# Side-chain recognition between a nanobody and FlaF

The target was the flagellar protein FlaF from Breoghania.

Target sequence: MYNQATAAYQKMSQTGVNPRDLEATLLMKAAGKLQNVVDHWDEVSRSELSEQLTYNRRLWTFLLAAVSEADNPLPEAIKLNITNLGVFIMNRTLEVMYKPDPQRLLSLISINRNIAEGLRGRG

Starting nanobody, numbered sequentially rather than by an antibody scheme: QLQLVESGGGLVQAGGSMRLSCAASRNIEGYAVGWHRQAPGKQRELVAKILWDKPDYADSVKGRFTISRDNTKNTVYLQMNSLKVEDTAVYYCAAQQMLGTKEYWGQGTQVTVSS

Backbone model:
């Protein structure tokens, strides 16, 4: 059923009003916050580091809850991938909170950016 | 089941302001909540959406409309300023879980902008 309604939805998505675009935007925002911590490592406090890590972990908590819903329509391979990445994110977040290391933040940033890109391109 | 109830619609003169409210029956922190509108004879269009503190707007309303949320009241607001006759429509609140596709809809509230 390709029709005017489908075309209108795609046009609206390209103007920035797209559910997947907002999820991608939050993932990029979280990555940007962590990138800023890396770029200013010698200036940021433990409290600021924890705040930015907590922001990202909270986001991933909701993403994990969503893909765990039995009626979530995403392909099973995608849901499994998001689940595995979310577990990695949770573990790495705890590691960096305990023993700060800017190199360990790079994987969190990369995962967020890759998932955000996938959400915008797969939609 | 998520239930949404809109309020705040009515008649307003062009150039005026109006605020719509969308009250949710449960916590909406994990939901993108937005406003759609449907003018007579037109297709429904997305107007604004908010996820956490990140809003997004259709080009036709940028700078005039502001979407916001209060999680303690499970409520999303649409502040509409500088209203135009073209903004006349039934406004619907809709919510969608992050990474979900199922949409929950309110029954709509009429906004009529007179010249």
């Amino acid at each position: 059923m390709y029709n005017q309604a489908t075309a209108a939805y795609q046009k609206m998505s390209q103007t920035g009003v797209n559910p997947r675009d907002l999820e991608a935007t939050l993932l990029m925002k979280a990555a940007g916050k962590l990138q800023n911590v890396v770029d200013h490592w010698d200036e940021v406090s433990r409290s600021e580091l924890s705040e930015q890590l907590t922001y990202n972990r909270r986001l991933w908590t909701f993403l994990l809850a969503a893909v765990s819903e039995a009626d979530n329509p995403l392909p099973e391979a995608i849901k499994l991938n998001i689940t595995n990445l979310g577990v990695f994110i949770m573990n790495r977040t705890l590691e960096v909170m305990y023993k700060p290391d800017p190199q360990r933040l790079l994987s969190l940033i990369s995962i967020n950016r890759n998932i955000a890109e996938g959400l915008r391109g797969r939609g | 089941q998520l239930q949404l109830v809109e309020s705040g619609g009515g008649l307003v003169q062009a150039g005026g302001s109006m605020r719509l409210s969308c009250a949710a029956s449960r916590n909406i922190e994990g939901y993108a909540v937005g406003w759609h509108r449907q003018a007579p004879g037109k297709q429904r269009e997305l107007v604004a959406k908010i996820l956490w503190d990140k809003p997004d707007y259709a080009d036709s309303v940028k700078g005039r409309f502001t979407i916001s949320r209060d999680n303690t009241k499970n409520t999303v607001y649409l502040q509409m300023n500088s209203l135009k006759v073209e903004d006349t429509a039934v406004y619907y609140c809709a919510a969608q879980q992050m990474l979900g596709t199922k949409e929950y809809w309110g029954q709509g509230t009429q906004v009529t902008v007179s010249s």

All structures and effects on binding described here were predicted by computation, not measured.

## The contacts of CDR1 and CDR2

The first design carried two swaps, E to T at position 29 in CDR1 and W to I at position 52 in CDR2. Once they were made, the nanobody was predicted to bind far more loosely than the starting sequence, which served as the reference. There, binder E29 formed a salt bridge with target R58 and lay against F62, while binder W52 spread across target L26, Y55, R58, L59 and F62. The variant could not be placed reliably on FlaF. Losing the charge, the broad ring or both may have been responsible, and neither swap was kept.

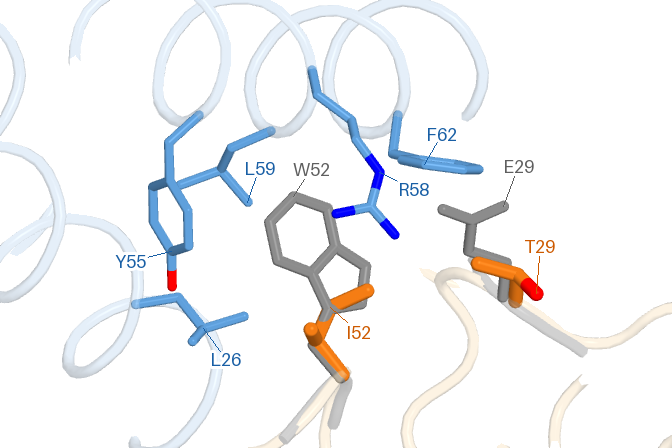
W to I at position 52 and E to T at position 29, laid onto the reference pose, with old side chains gray, new ones orange and target L26, Y55, R58, L59 and F62 blue. Only one of the repeated predictions is pictured each time, with dashes for its possible hydrogen bonds; the text counts only contacts that most of the models share.

Given D to K at position 53 and A to G at position 58, both in CDR2, binding was expected to be about the same. Binder D53 had formed a salt bridge with target K29, whereas the lysine only grazed target Y55. Binder position 58 made no steady contact in either form. Binder K54 also lost its contact with target T25, and binder L99 its backbone hydrogen bond to target N72. The salt bridge thus appeared dispensable, but with nothing gained, the reference stood.

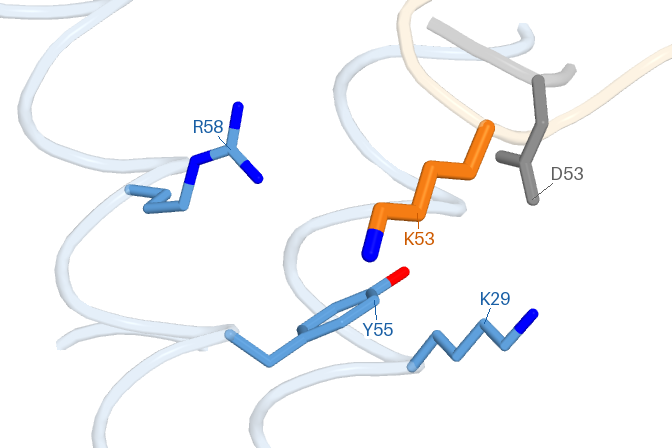
D to K at position 53, with target K29, Y55 and R58.

As a result of E to L at position 29 alone, much of the predicted affinity was lost. Leucine could in principle cover target F62, but it offered no charge to pair with R58. No dependable complex emerged, so the importance of that salt bridge was an inference.

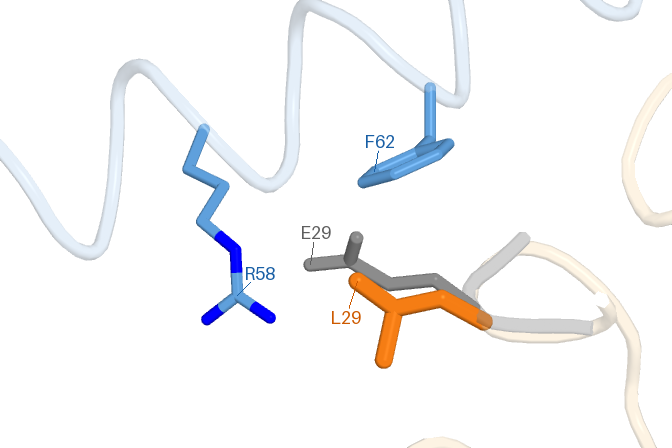
E to L at position 29, laid onto the reference pose beside target R58 and F62.

## Around the methionine of CDR3

The sequence containing G to F at position 30 in CDR1 and M to F at position 98 in CDR3 was predicted to bind far more loosely. In the reference, binder G30 just brushed target F62, and binder M98 nestled among target E23, L59, F62 and L63. Either rigid ring might have crowded this surface, but the variant's placement was too uncertain to show it, and the two effects could not be separated.

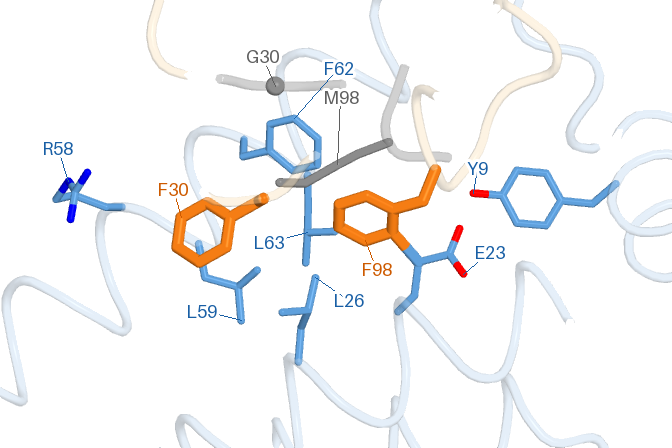
M to F at position 98 and G to F at position 30, with target residues including E23, L59, F62 and L63.

Predicted affinity after M to Q at position 98 was greatly reduced. Glutamine is close to methionine in length and flexibility, yet the nanobody found no convincing position on the target. A polar amide was probably a poor substitute for the thioether beside target L59, F62 and L63, whose side chains could not replace the hydrogen bonds it would give up with water.

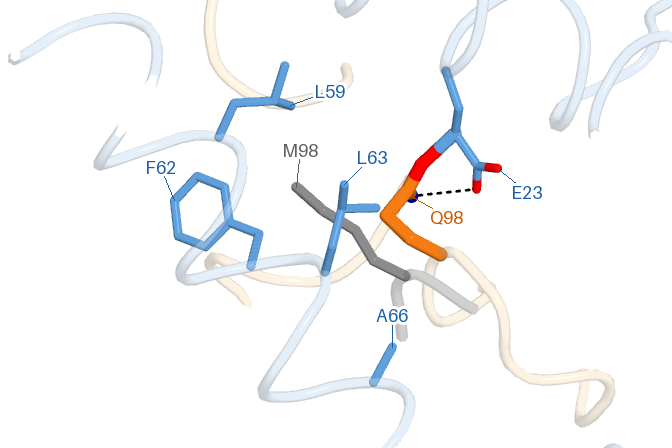
M to Q at position 98, with target E23, L59, F62, L63 and A66.

## The stretch of CDR2 facing target L22

I to L at position 50 made a far worse binder in the prediction. Binder I50 had only skimmed target L22, and the variant gave no trustworthy complex, so the contacts did not explain the result. The β-branched isoleucine may have helped to hold CDR2 in shape.

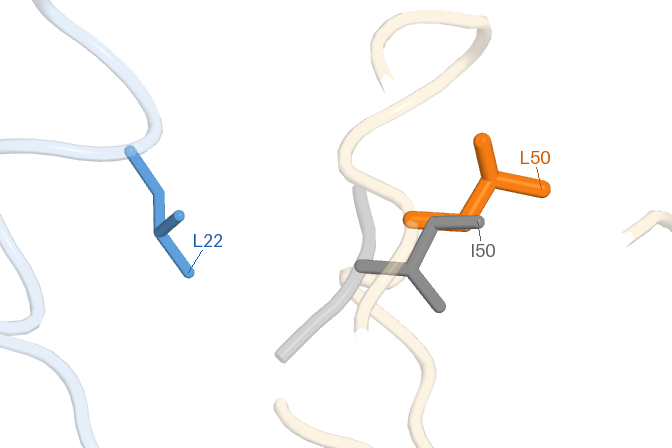
I to L at position 50, with target L22.

Once K to H at position 49 was introduced, the nanobody was predicted to bind more loosely. The lysine had rested against target L22. Histidine kept that contact and also reached target V17, while the nanobody shifted on FlaF. The shift may have cost more than the new contact supplied, and the starting sequence remained the reference.

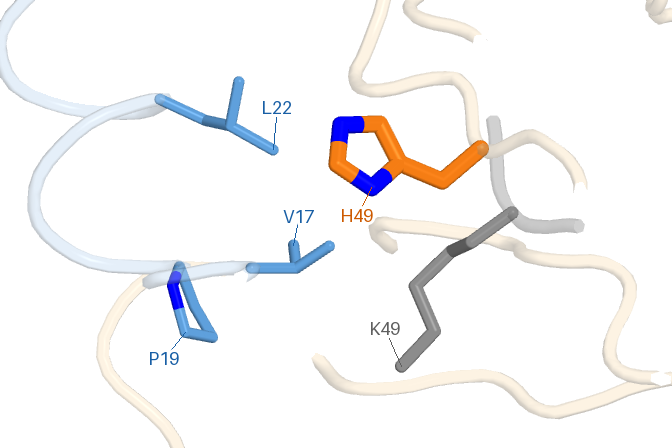
K to H at position 49, with target V17, P19 and L22.

Given L to F at position 51, the expected binding was sharply diminished. Binder L51 had fitted against L22, E23 and L26, neighbours on one target helix. Phenylalanine preserved the hydrophobic character but left the binding geometry unresolved, which suggested that size and shape mattered at this spot.

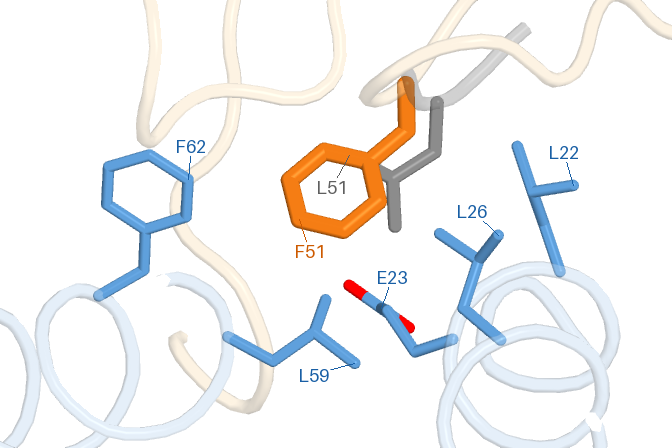
L to F at position 51, with target L22, E23, L26, L59 and F62.

## The binding loops along the target's helices

As a result of two CDR3 swaps, Q to S at position 97 and T to K at position 101, modelled affinity fell steeply. Binder Q97 had leaned on target A66, and binder T101 on P73 in the target loop that follows. Serine may have been too short, or lysine ill suited to lie against proline. Without a credible complex or either swap alone, the cause stayed open.

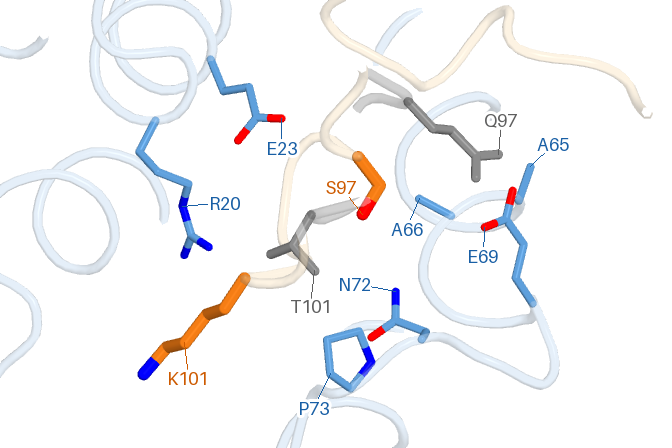
Q to S at position 97 and T to K at position 101, with target residues including A66, E69, N72 and P73.

The sequence containing E to W at position 29 bound far more loosely in the prediction. An indole might have been expected to stack on target F62, but no well-defined complex resulted. Like leucine, it removed the partner of target R58, and a larger nonpolar surface apparently did not compensate.

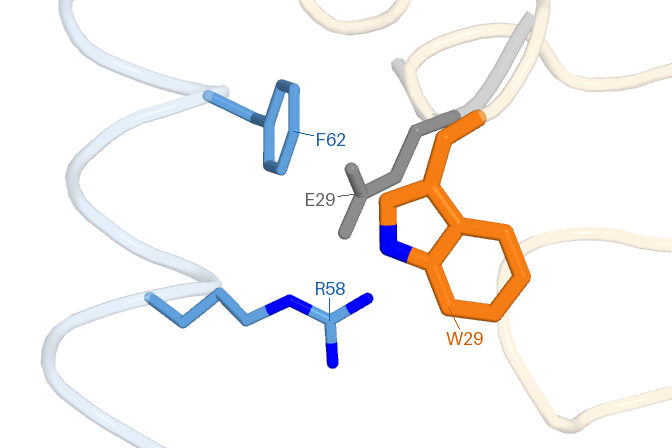
E to W at position 29, laid onto the reference pose beside target R58 and F62.

Computed affinity after M to K at position 98 and L to Y at position 99 was much reduced. In the reference, binder L99 made backbone hydrogen bonds to target E23 and N72 and settled against L63, L74 and L119, extending the hydrophobic patch covered by binder M98. The variant could not be positioned with any certainty. Burying a charge and accommodating a bulky phenol were both plausible costs.

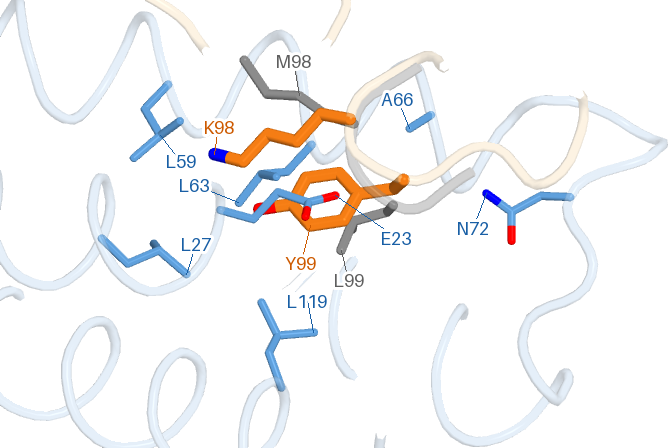
L to Y at position 99 and M to K at position 98, laid onto the reference pose with target residues including E23, L59, L63, N72 and L119.

Q to N at position 97 gave a far worse predicted binder. The swap kept the amide and shortened the side chain by one methylene, yet the binding arrangement became uncertain. Glutamine's reach may have mattered, although its modest contact with target A66 hardly accounted for so large an effect.

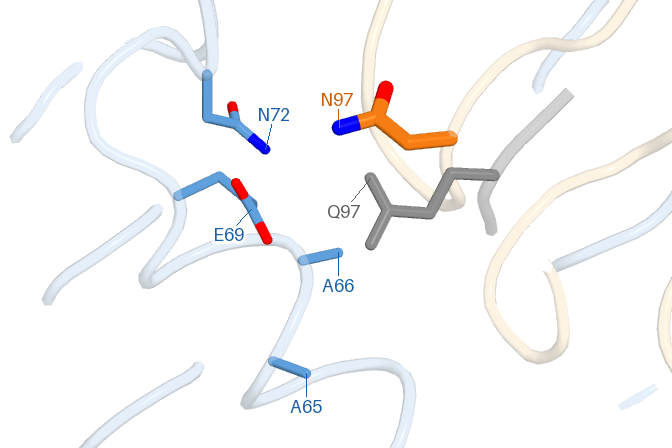
Q to N at position 97, with target A65, A66, E69 and N72.

Once L to Y at position 51 and Q to A at position 97 were combined, the nanobody was expected to bind far more loosely. The design put an aromatic ring where leucine had met target L22, E23 and L26, and trimmed the side chain facing target A66. It yielded no reliable complex. Both swaps resembled earlier unfavourable ones, but their shares of the loss were unknown.

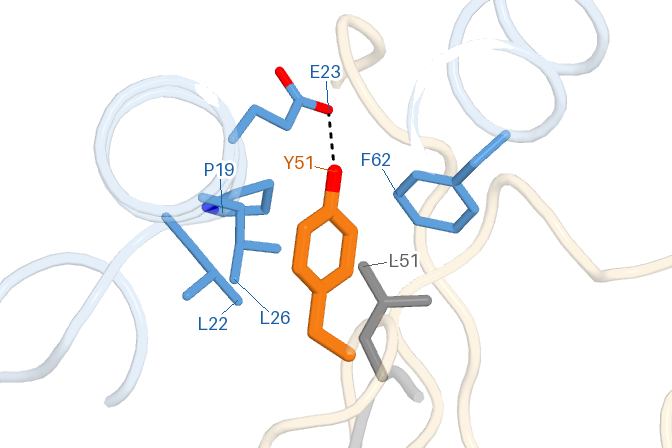
L to Y at position 51, with target P19, L22, E23, L26 and F62.

Given E to H at position 29, predicted binding was greatly diminished, and the starting sequence was still the reference. Histidine is polar and can form hydrogen bonds, but this variant too lacked a clear position on FlaF. Threonine, leucine, tryptophan and histidine differ widely, so their common lack of a negative charge for target R58 was the simplest explanation.

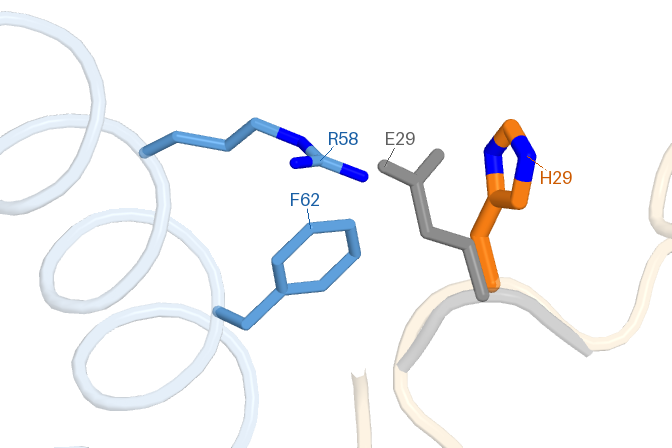
E to H at position 29, laid onto the reference pose beside target R58 and F62.

## The target's loops and the adjoining helical surface

As a result of G to N at position 100 in CDR3, predicted affinity was gained, and this design became the reference. Glycine had scarcely reached target N72. Asparagine lay against it and made a backbone hydrogen bond to target R20, engaging both target loops.

The nanobody also shifted. Binder D53 met target Y55 and hydrogen-bonded to it, and binder Q97 gained a backbone hydrogen bond to target R20. In exchange, binder L99 and T101 lost touch with target L74 and P73, respectively. The benefit probably reflected this wider adjustment as well as the new side chain.

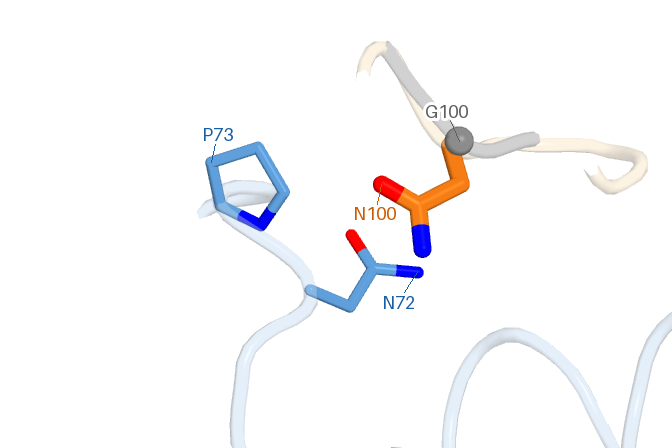
G to N at position 100, with target N72 and P73.

The sequence containing K to V at position 54 in CDR2 and E to D at position 103 in CDR3 was predicted to bind more tightly than the N100 reference. Binder K54 had lain across target T25 and L26, and valine kept those contacts while adding L22. A compact nonpolar side chain plausibly suited this leucine-rich surface better than a long, charged one. Binder position 103 had no steady contact before or after, so valine was the likelier cause, though it was not tested alone. Binder D53 lost its contacts with target Y55, suggesting that these were not essential. Both swaps were carried into the new reference.

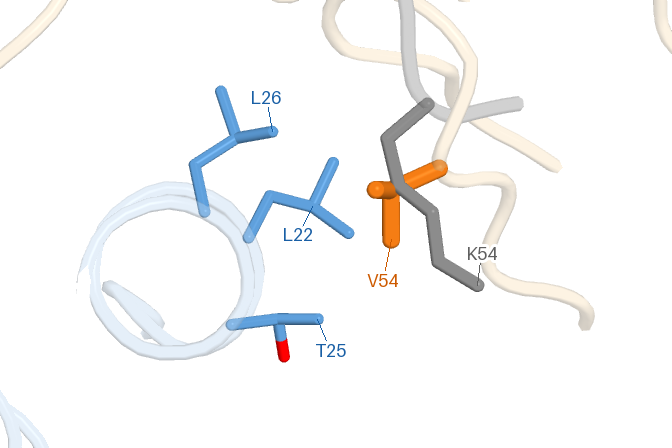
K to V at position 54, with target L22, T25 and L26.

Predicted affinity after G to K at position 30 and L to I at position 99 was reduced relative to that reference. Binder K30 pressed against target F62, which glycine had only brushed. Binder I99 retained the backbone hydrogen bonds to target E23 and N72 and the contacts with L63 and L119, and added packing against E23. Elsewhere, binder D53 and Q97 gained hydrogen bonds to target Y55 and E69, respectively, and binder D56 met target L22. These added contacts did not explain the loss. Replacing a flexible glycine or introducing a β-branch may have strained a loop, and neither swap was kept.

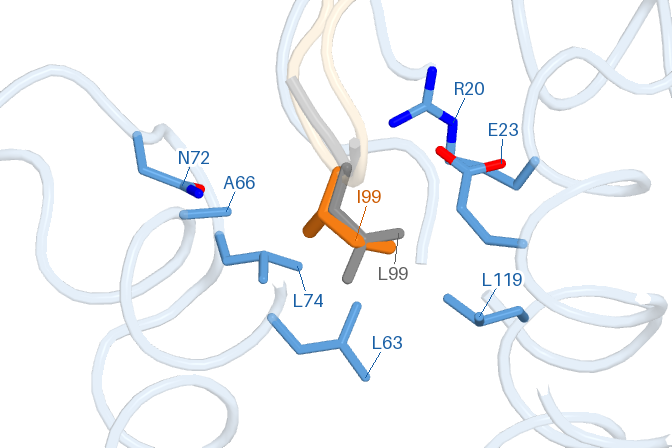
L to I at position 99, with target residues including E23, L63, N72 and L119.

## The interface as a whole

The best design of the series combined K to V at position 54, G to N at position 100 and E to D at position 103. It was predicted to bind far better than the starting nanobody, with a confidently modelled interface.

Its sequence: QLQLVESGGGLVQAGGSMRLSCAASRNIEGYAVGWHRQAPGKQRELVAKILWDVPDYADSVKGRFTISRDNTKNTVYLQMNSLKVEDTAVYYCAAQQMLNTKDYWGQGTQVTVSS

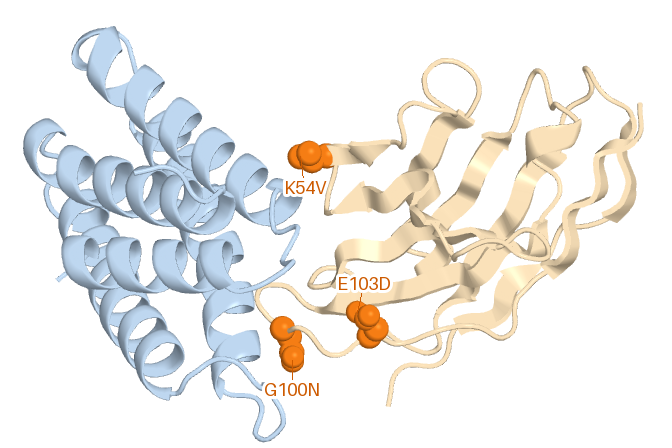
The whole final complex, with FlaF pale blue, the nanobody pale orange and the side chains that differ from the start as orange spheres.

In this complex, CDR2 and CDR3 covered a largely hydrophobic helical surface formed by target L22, L26, L59, F62 and L63. Polar contacts surrounded it, including a hydrogen bond from binder Q96 to target R20 and a salt bridge from binder K102 to target D71, neither of which was probed by a swap.

The predictions favoured a binder that met this surface with closely fitted nonpolar side chains: leucine at position 51, methionine at 98 and, on the evidence of paired swaps only, tryptophan at 52, valine at 54 and leucine at 99. Around them, they favoured glutamate at 29 to pair with target R58, glutamine at 97 beside target A66, and asparagine at 100 to engage target R20 and N72. Binder K49 and I50 were best left in place, whereas the salt bridge from binder D53 seemed optional.

They weighed against removing the negative charge at position 29, placing an aromatic ring at 51, shortening the side chain at 97 or putting a polar group at 98. Designs that enlarged binder G30 also fared worse, though always alongside another swap. On this surface, neither a conservative swap nor a richer set of contacts was enough to ensure that predicted affinity would hold.